# Nanobody edits at the surface of a DUF6879 protein

The surface covered by the nanobody was formed mostly by helices, together with a few strand and loop residues, and it mixed acidic side chains with aromatic and aliphatic ones. It belonged to the target, a DUF6879 domain-containing protein from Actinomycetes.

Target sequence: MGTPLTNEKFEDLLAAATSSAVHLELRDAYMADASFVAWLETGDVSTDANDEWWISTVGKAVSRGVDVRRARIVSEPLSDYTRWLWECTDSVNLTAGEQVRWLPRHRSAGLLTPPSDFWVFDSAVLVWNHFAGDGEWAGNEVTRDKSLVAQCSTAFAAVWQRAIDHGEYRPS

Starting nanobody (VHH), 116 residues: QLQLVESGGGLVQAGGSMRLSCAASGTIRNYTVGWHRQAPGKQRELVAKIVGGRTDYDDSVKGRFTISRDNTKNTVYLQMNSLKVEDTAVYYCAAYVGRYVPSEYWGQGTQVTVSS

The two are predicted to dock like this:
């Protein structure tokens, strides 16, 4: 079990952002939650209080003009977890105002990415999200190291340029 | 920051029953909540968890332990029946949310001692 490695909160970093918030997701599974369990049981997409919180929180940033983008590198055929995320993207992420793109891992040859998931805010603040081998949360780290921020921003941009818009993505 | 406080532990004879409570300082409706235990000299292990309408149990406690949640009281319970000496441990409550802002919260633990 991991714990947060810093006392800077994600919601405060997003609230302080003025131009951009970009997120790279690299895993085929993360922590289970109540919505994922419900989807496994019934196949129905449902929103919960966490989804509503996300929509409100990100929606505020988008209303201020923050460009919020999410790139998901996934293995095909999709895991149950990433298929669930794909089914929820319209009602949660797009509703919040995020732009979402997908990159099948077999189409990622030649791209250099860091080994861990991350956010970059305003091309200035890098937040690493760490996960254990089984997908359980292992902590986060915040850094303002200009070299790391620049490398992650470049990696995100390269993934973004190659990735497929959510509305056009047809998973196998 | 969510705070969790366990209660209900103590001494019980083998074959007896005990109910542990995990009171949260805020809403836990959408968290995964689990009970873990750590016996002397052993690693902490997940005993039971509840997420949404689903429960899951370690094989060693199936049929004997029941996890439940009361969202109006922000409390999760572990009903322990047919207790065995090997159930002796410190029991910890943990709450997890990971989809958006990954977090985990742990209580301080409550001792359960099962005497023969």
């Amino acid at each position: 079990m991991g714990t947060p490695l810093t006392n800077e909160k994600f919601e405060d970093l997003l609230a302080a952002a003025t131009s951009s918030a970009v997120h790279l997701e690299l895993r085929d599974a993360y922590m289970a939650d109540a919505s994922f369990v419900a989807w496994l049981e019934t196949g129905d997409v449902s929103t919960d209080a966490n989804d509503e919180w996300w929509i409100s929180t990100v929606g505020k940033a988008v209303s201020r003009g923050v460009d919020v983008r999410r790139a998901r590198i996934v293995s095909e055929p999709l895991s149950d977890y990433t298929r669930w995320l794909w089914e929820c993207t319209d009602s949660v992420n797009l509703t919040a105002g995020e732009q979402v793109r997908w990159l099948p891992r077999h189409r990622s040859a030649g791209l250099l990415t860091p080994p861990s998931d991350f956010w970059v805010f305003d091309s200035a603040v890098l937040v690493w999200n760490h996960f254990a081998g089984d997908g359980e949360w292992a902590g986060n780290e915040v850094t303002r190291d200009k070299s790391l921020v620049a490398q992650c921003s470049t990696a995100f941009a390269a993934v973004w340029q190659r990735a497929i818009d959510h509305g056009e993505y047809r998973p196998s | 920051q969510l705070q969790l406080v366990e209660s209900g532990g103590g001494l019980v004879q083998a074959g007896g029953s005990m109910r542990l409570s995990c009171a949260a300082s805020g809403t836990i409706r959408n968290y995964t909540v689990g009970w873990h235990r750590q016996a002397p000299g052993k690693q902490r292990e997940l005993v039971a968890k509840i997420v949404g309408g689903r429960t899951d149990y370690d094989d060693s406690v199936k049929g004997r332990f029941t996890i439940s949640r009361d969202n109006t009281k922000n409390t999760v319970y572990l009903q322990m029946n047919s207790l065995k000496v090997e159930d002796t441990a410190v029991y910890y409550c943990a709450a997890y949310v990971g989809r958006y802002v990954p977090s985990e919260y742990w209580g301080q633990g409550t001792q359960v001692t099962v005497s023969s």

Every structure and outcome here came from prediction, not from measurement. Residues were numbered sequentially along each chain rather than by an antibody scheme. All edits fell in the nanobody's binding loops, CDR1 to CDR3, and each variant was made from and compared with the current lead, the best design up to that point.

## CDR3 and its neighboring loops

The first variant, R99->K + Y100->L, altered CDR3 residues whose partners were unknown, since the starting design could not be placed reliably on the target. It was computed to be favorable and became the current lead. K99 formed a salt bridge with target D51 and lay against target W84 and L85, while L100 met target N50, W54 and V92. The smaller side chains may have fitted this partly hydrophobic surface more easily.

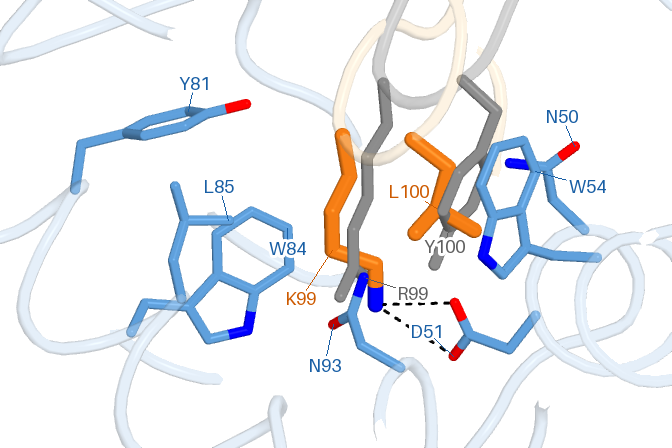
R99->K + Y100->L, with old side chains in gray, new ones in orange, and target residues including D51, W54, W84 and L85 in blue. In every panel, a dashed line is a polar contact in that particular model; some don't hold up in repeat predictions, and the text doesn't count them.

T32->W + L100->K replaced that leucine and a CDR1 threonine hydrogen-bonded to the backbone of target A32. The pair was computed to be unfavorable, and no dependable binding geometry emerged. Tryptophan may have been too bulky, or lysine's charge unwelcome beside target W54 and V92.

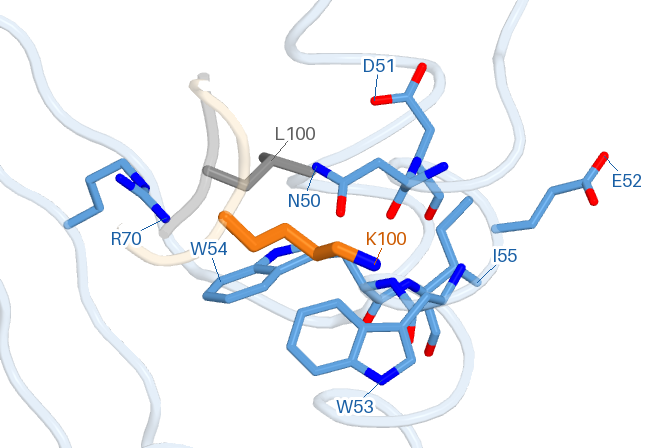
L100->K, with the variant laid onto the earlier design's pose, near target N50, W54 and R70.

N30->K + K99->I changed the partner of target D51 and a CDR1 asparagine that touched target D48 and bonded, backbone to backbone, with target A34. This variant was computed to be strongly unfavorable and had no reliable placement. Isoleucine cannot form a salt bridge, which offered one possible cause.

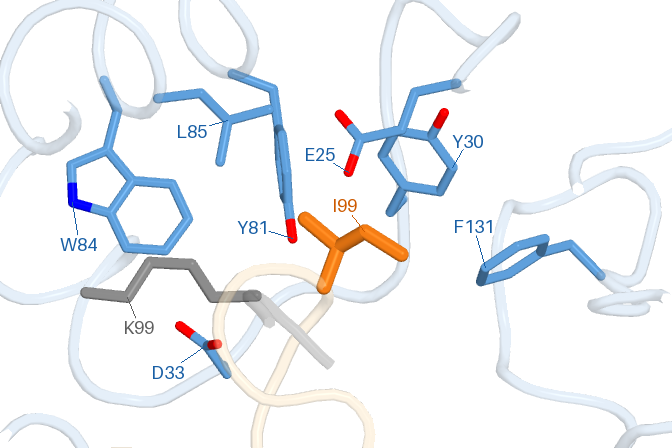
K99->I, shown with target D33, Y81, W84 and L85.

Further along CDR3, S103->P + E104->Q replaced residues hydrogen-bonded to target N7 and W137, respectively. The computed effect was strongly unfavorable, and the nanobody's position became uncertain. Proline removes a hydroxyl and restricts the backbone, so it may have distorted the loop.

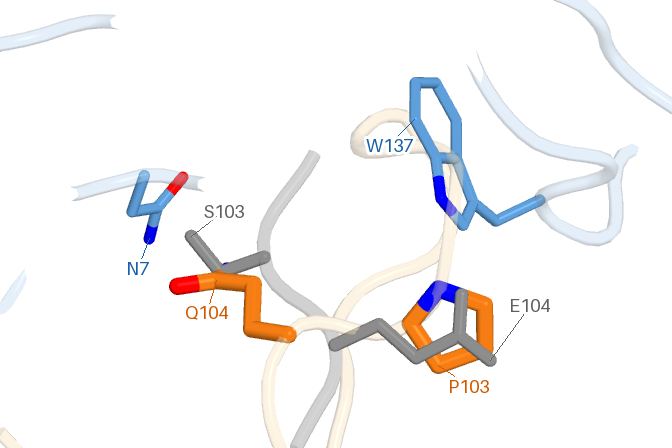
S103->P + E104->Q, with the variant superimposed on the earlier design's pose, beside target N7 and W137.

V51->I + V97->Y enlarged a CDR2 valine touching target D33 and V37, and a CDR3 valine touching target D33. Together they were computed to be unfavorable. I51 exchanged target V37 for A32, while Y97 added contact with target N50 and a hydrogen bond to target D51. The extra bulk may have suited the site poorly despite these additions.

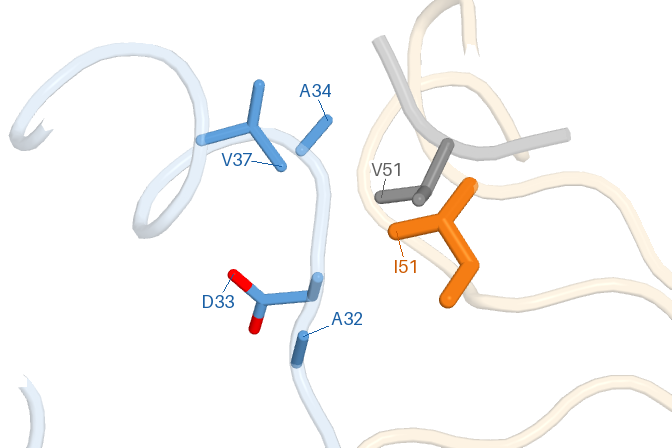
V51->I beside target A32, D33, A34 and V37.

## Around target M31 and W137

T32->A + E104->L removed the polar side chains bonded to target A32 and W137. The combination was computed to be strongly favorable and was carried forward. The new alanine only grazed the target, and L104 rested on target W137. Elsewhere, nanobody V51 gained contact with target A34, nanobody Y96 reached target W137, and nanobody G98 made a backbone hydrogen bond to target D33. Leucine suits tryptophan's broad nonpolar face, and alanine may have let the loops settle closer, but their contributions were not separated.

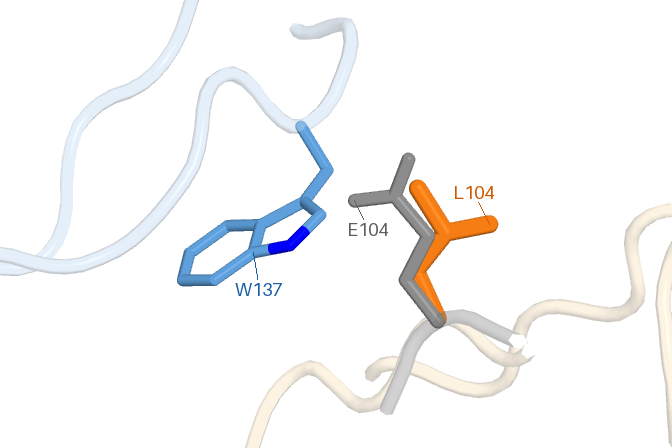
E104->L next to target W137.

In Y96->V + L104->E, both original residues touched target W137, and the CDR3 tyrosine also touched target M31. The change was computed to be unfavorable. E104 still met target W137, but V96 only brushed target M31 and D33. Nanobody G98 lost its backbone bond, although nanobody K99 gained one to target N50. Reduced nonpolar cover of the tryptophan was a plausible cost.

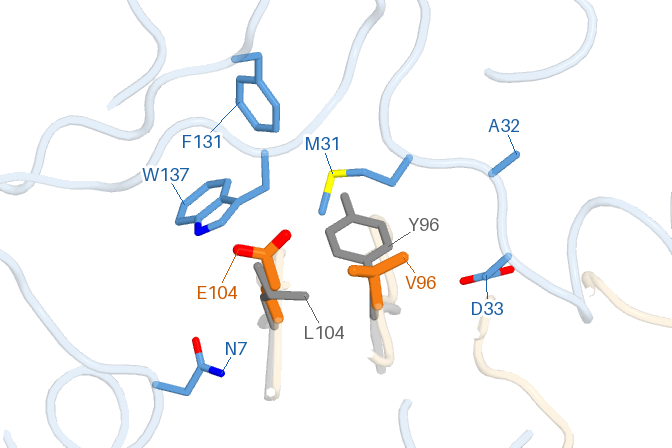
Y96->V + L104->E, with target M31, D33, F131 and W137.

Y96->F + L104->E altered the same contacts and was computed to be strongly unfavorable. F96 kept target M31 but not W137, E104 touched target P4 and W137, and nanobody G98 again lost its bond. With glutamate common to both variants, phenylalanine fared worse than valine, so an aromatic ring alone apparently could not stand in for tyrosine. The contacts did not explain that ordering.

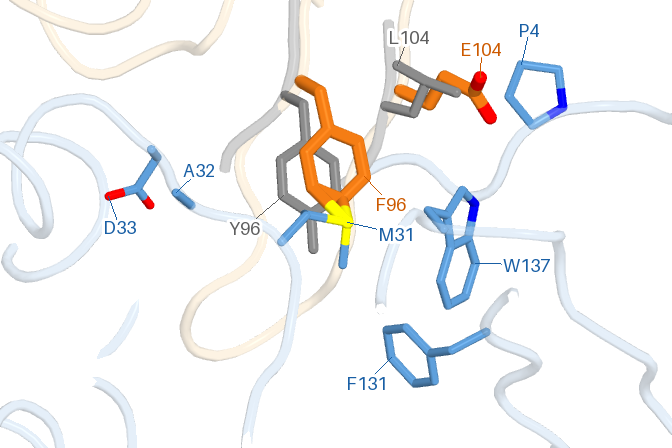
Y96->F + L104->E, with target P4, M31, D33 and W137.

## The acidic helical face and its aromatic neighbors

G98->N + K99->I replaced the glycine bonded to target D33 and the lysine that now lay on target W84 and C88 while pairing with target D51. The outcome was computed to be strongly unfavorable, with no trustworthy pose. Losing glycine's backbone freedom, lysine's charge, or both could have been responsible.

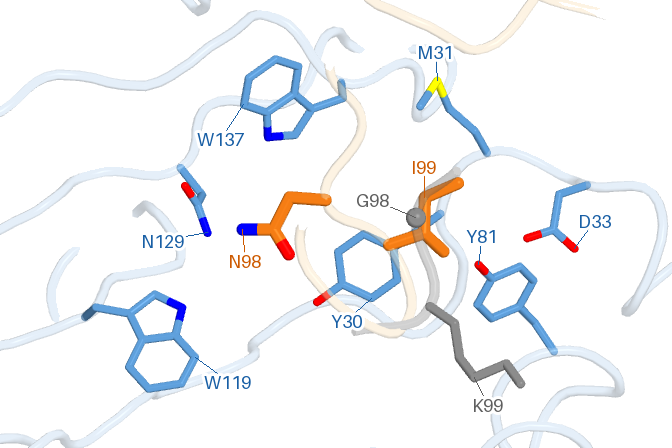
G98->N + K99->I among target M31, D33, Y81 and W119.

N30->S + V101->I shortened the asparagine beside target A34 and D48 and lengthened a CDR3 valine lying on target F10 and W54. Computed to be favorable, this variant became the current lead. S30 made backbone-to-backbone bonds with target A34 and S35, plus hydrogen bonds to target S35 and D48. I101 kept the valine's partners and added target W53 and W119. A closer polar fit and a better-filled aromatic pocket may both have helped.

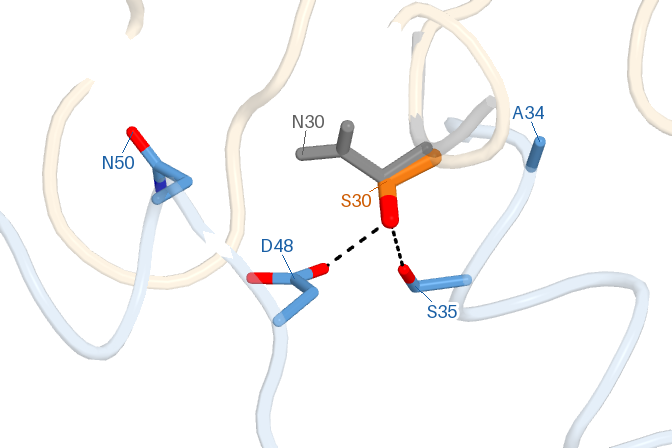
N30->S, shown with target A34, S35, D48 and N50.

R54->I + S103->Y changed a CDR2 arginine, which lay on target V37 and formed a salt bridge with target E41, and the serine bonded to target N7. These edits were computed to be strongly unfavorable and left the complex poorly defined. The missing charge or crowding by tyrosine might have accounted for this.

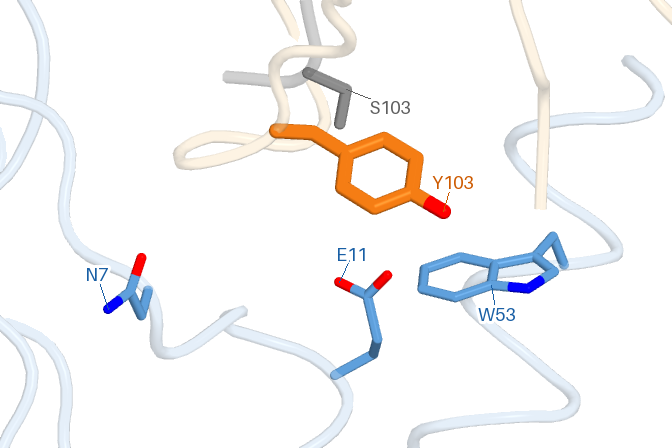
S103->Y near target N7, E11 and W53.

K49->T + L104->I edited a CDR2 lysine paired with target E136 and the leucine on target W137. The computed result was strongly unfavorable. T49 had no consistent partner, whereas I104 stayed on the tryptophan. Nanobody V51 and Y96 lost target A34 and W137, respectively, and nanobody S30 lost a bond to target S35. Removing the salt bridge, or branching residue 104 nearer its backbone, may have shifted the interface.

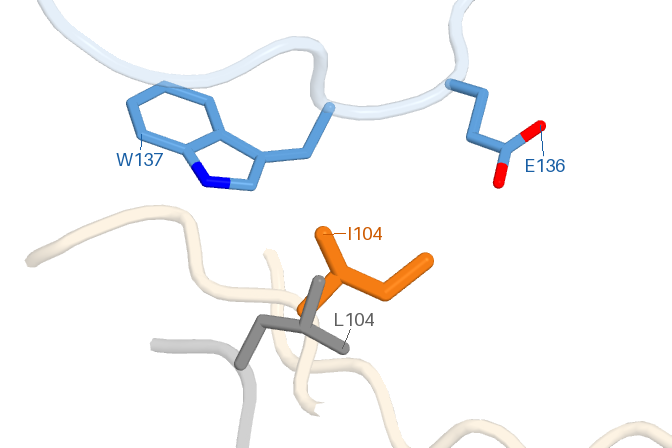
L104->I beside target E136 and W137.

Y96->M + I101->Y exchanged the tyrosine on target M31 and W137 and the isoleucine in the aromatic pocket. The pair was computed to be strongly unfavorable. M96 retained only target M31, while Y101 lost target W53 but hydrogen-bonded to target N129 and N140. The new polar bonds apparently did not repay the lost tryptophan contacts.

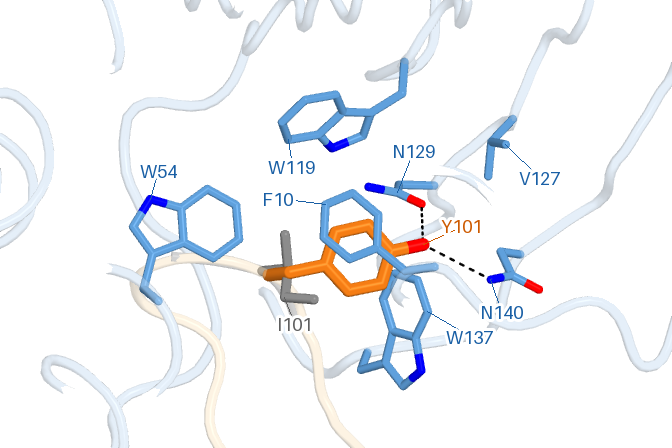
I101->Y among target F10, W54, W119, N129 and N140.

## Around target N7 and the M31 to E41 stretch

G52->H + Y105->F replaced a CDR2 glycine that scarcely reached target A34 and a CDR3 tyrosine that lay against target N7 and hydrogen-bonded to it. This was computed to be unfavorable. H52 met target A34, V37 and A38 and bonded to target E41, but F105 made no lasting contact. Loss of the hydroxyl may have outweighed those gains, or histidine may have carried its own cost.

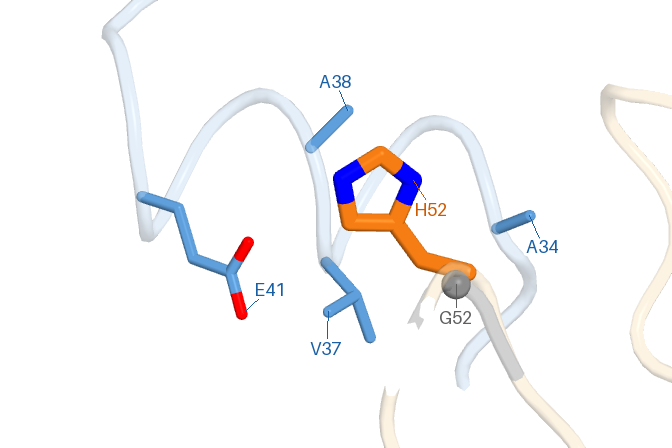
G52->H, with target A34, V37, A38 and E41.

S30->H + I101->T altered the serine bonded to target A34, S35 and D48, together with the pocket isoleucine. The variant was computed to be strongly unfavorable. H30 lay against target D48, A49 and N50, but of the hydrogen bonds it kept only the one to target A34. The smaller, more polar T101 lost target W53 and W119, probably leaving the pocket underfilled.

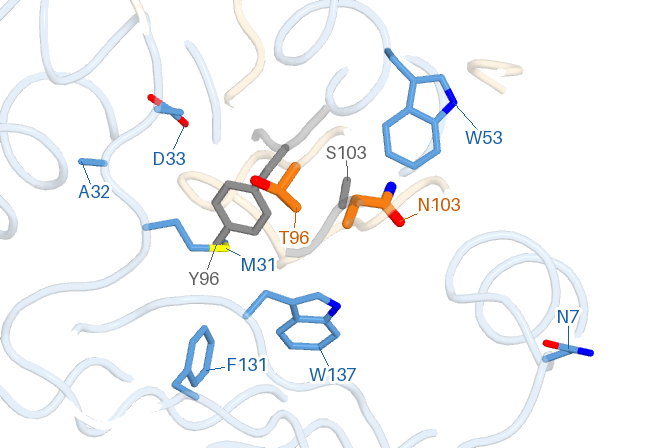
Y96->T + S103->N, with target N7, M31, W53 and W137.



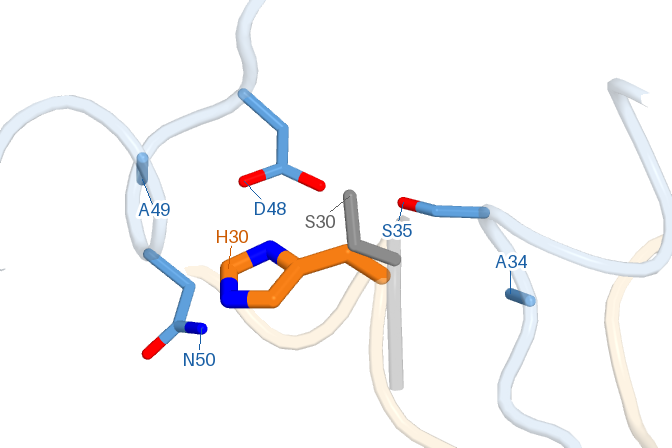
S30->H beside target A34, S35, D48, A49 and N50.

Immediately before that variant, Y96->T + S103->N had changed the tyrosine on target M31 and W137 and the serine bonded to target N7. It too was computed to be strongly unfavorable. Both new residues only skimmed the target, nanobody R54 lost its salt bridge to target E41, and nanobody Y105 lost its bond to target N7. These scattered losses suggested a wider loosening.

Y96->V + V97->L shrank that same tyrosine and enlarged the adjacent valine, which touched target D33 and N50. The computed effect was strongly unfavorable. V96 reached only target M31, L97 found no new partners, and nanobody K99 traded target C88 for L85. Added bulk next door seemingly could not replace the contact with target W137.

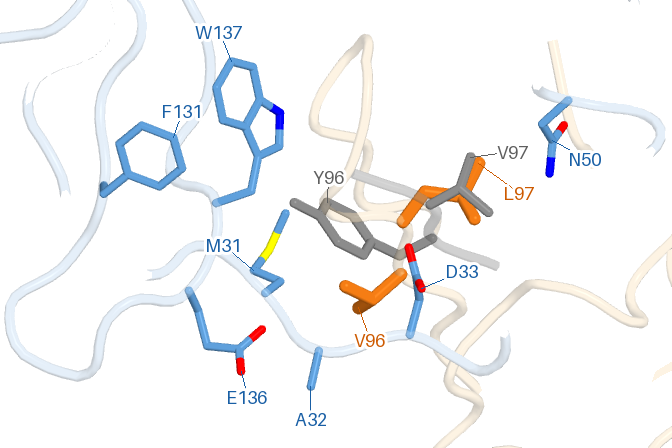
Y96->V + V97->L, with target M31, D33, N50 and W137.

S103->D + Y105->M replaced the hydroxyl-bearing residues bonded to target N7, and was computed to be strongly unfavorable. D103 made only glancing contact with target F10, W137 and N140, and M105 had no stable partner. Nanobody S30 also lost hydrogen bonds to target S35 and D48, so releasing target N7 may have unsettled other parts of the interface.

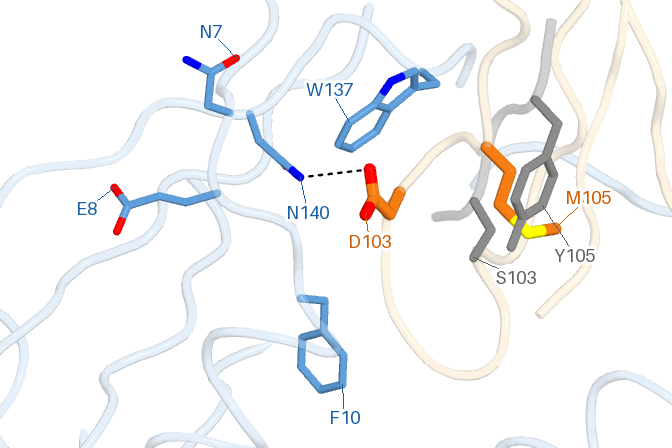
S103->D + Y105->M near target N7, E8, F10, W137 and N140.

## The interface as a whole

The best design carried N30->S + T32->A + R99->K + Y100->L + V101->I + E104->L. Relative to the start, it was computed to be strongly favorable, and its interface was predicted with confidence.

Final sequence: QLQLVESGGGLVQAGGSMRLSCAASGTIRSYAVGWHRQAPGKQRELVAKIVGGRTDYDDSVKGRFTISRDNTKNTVYLQMNSLKVEDTAVYYCAAYVGKLIPSLYWGQGTQVTVSS

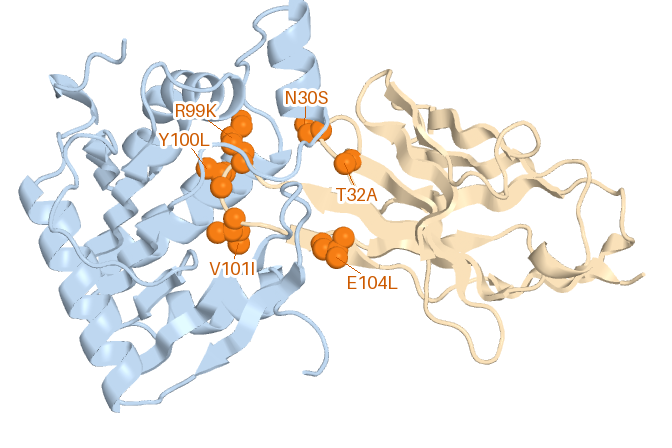
The whole final complex, with the target in pale blue, the nanobody in pale orange, and side chains that differ from the start as orange spheres.

The predictions favored a CDR3 that covered the target's nonpolar patches: tyrosine at 96 on target M31 and W137, leucine at 100 on target W54 and V92, isoleucine at 101 among target F10, W53, W54 and W119, and proline at 102 and leucine at 104 on target W137. They also favored positive charges at nanobody positions 49, 54 and 99, opposite target E136, E41 and D51. Hydroxyl groups suited nanobody position 30, facing target S35 and D48, and positions 103 and 105, facing target N7.

Because edits came in pairs, these preferences remained largely inferences. Within that limit, the predictions disfavored removing the salt bridges, placing charged or polar groups at nanobody positions 100, 101 and 104, replacing the tyrosine at 96, or enlarging the compact residues at 32, 51, 52, 97 and 98.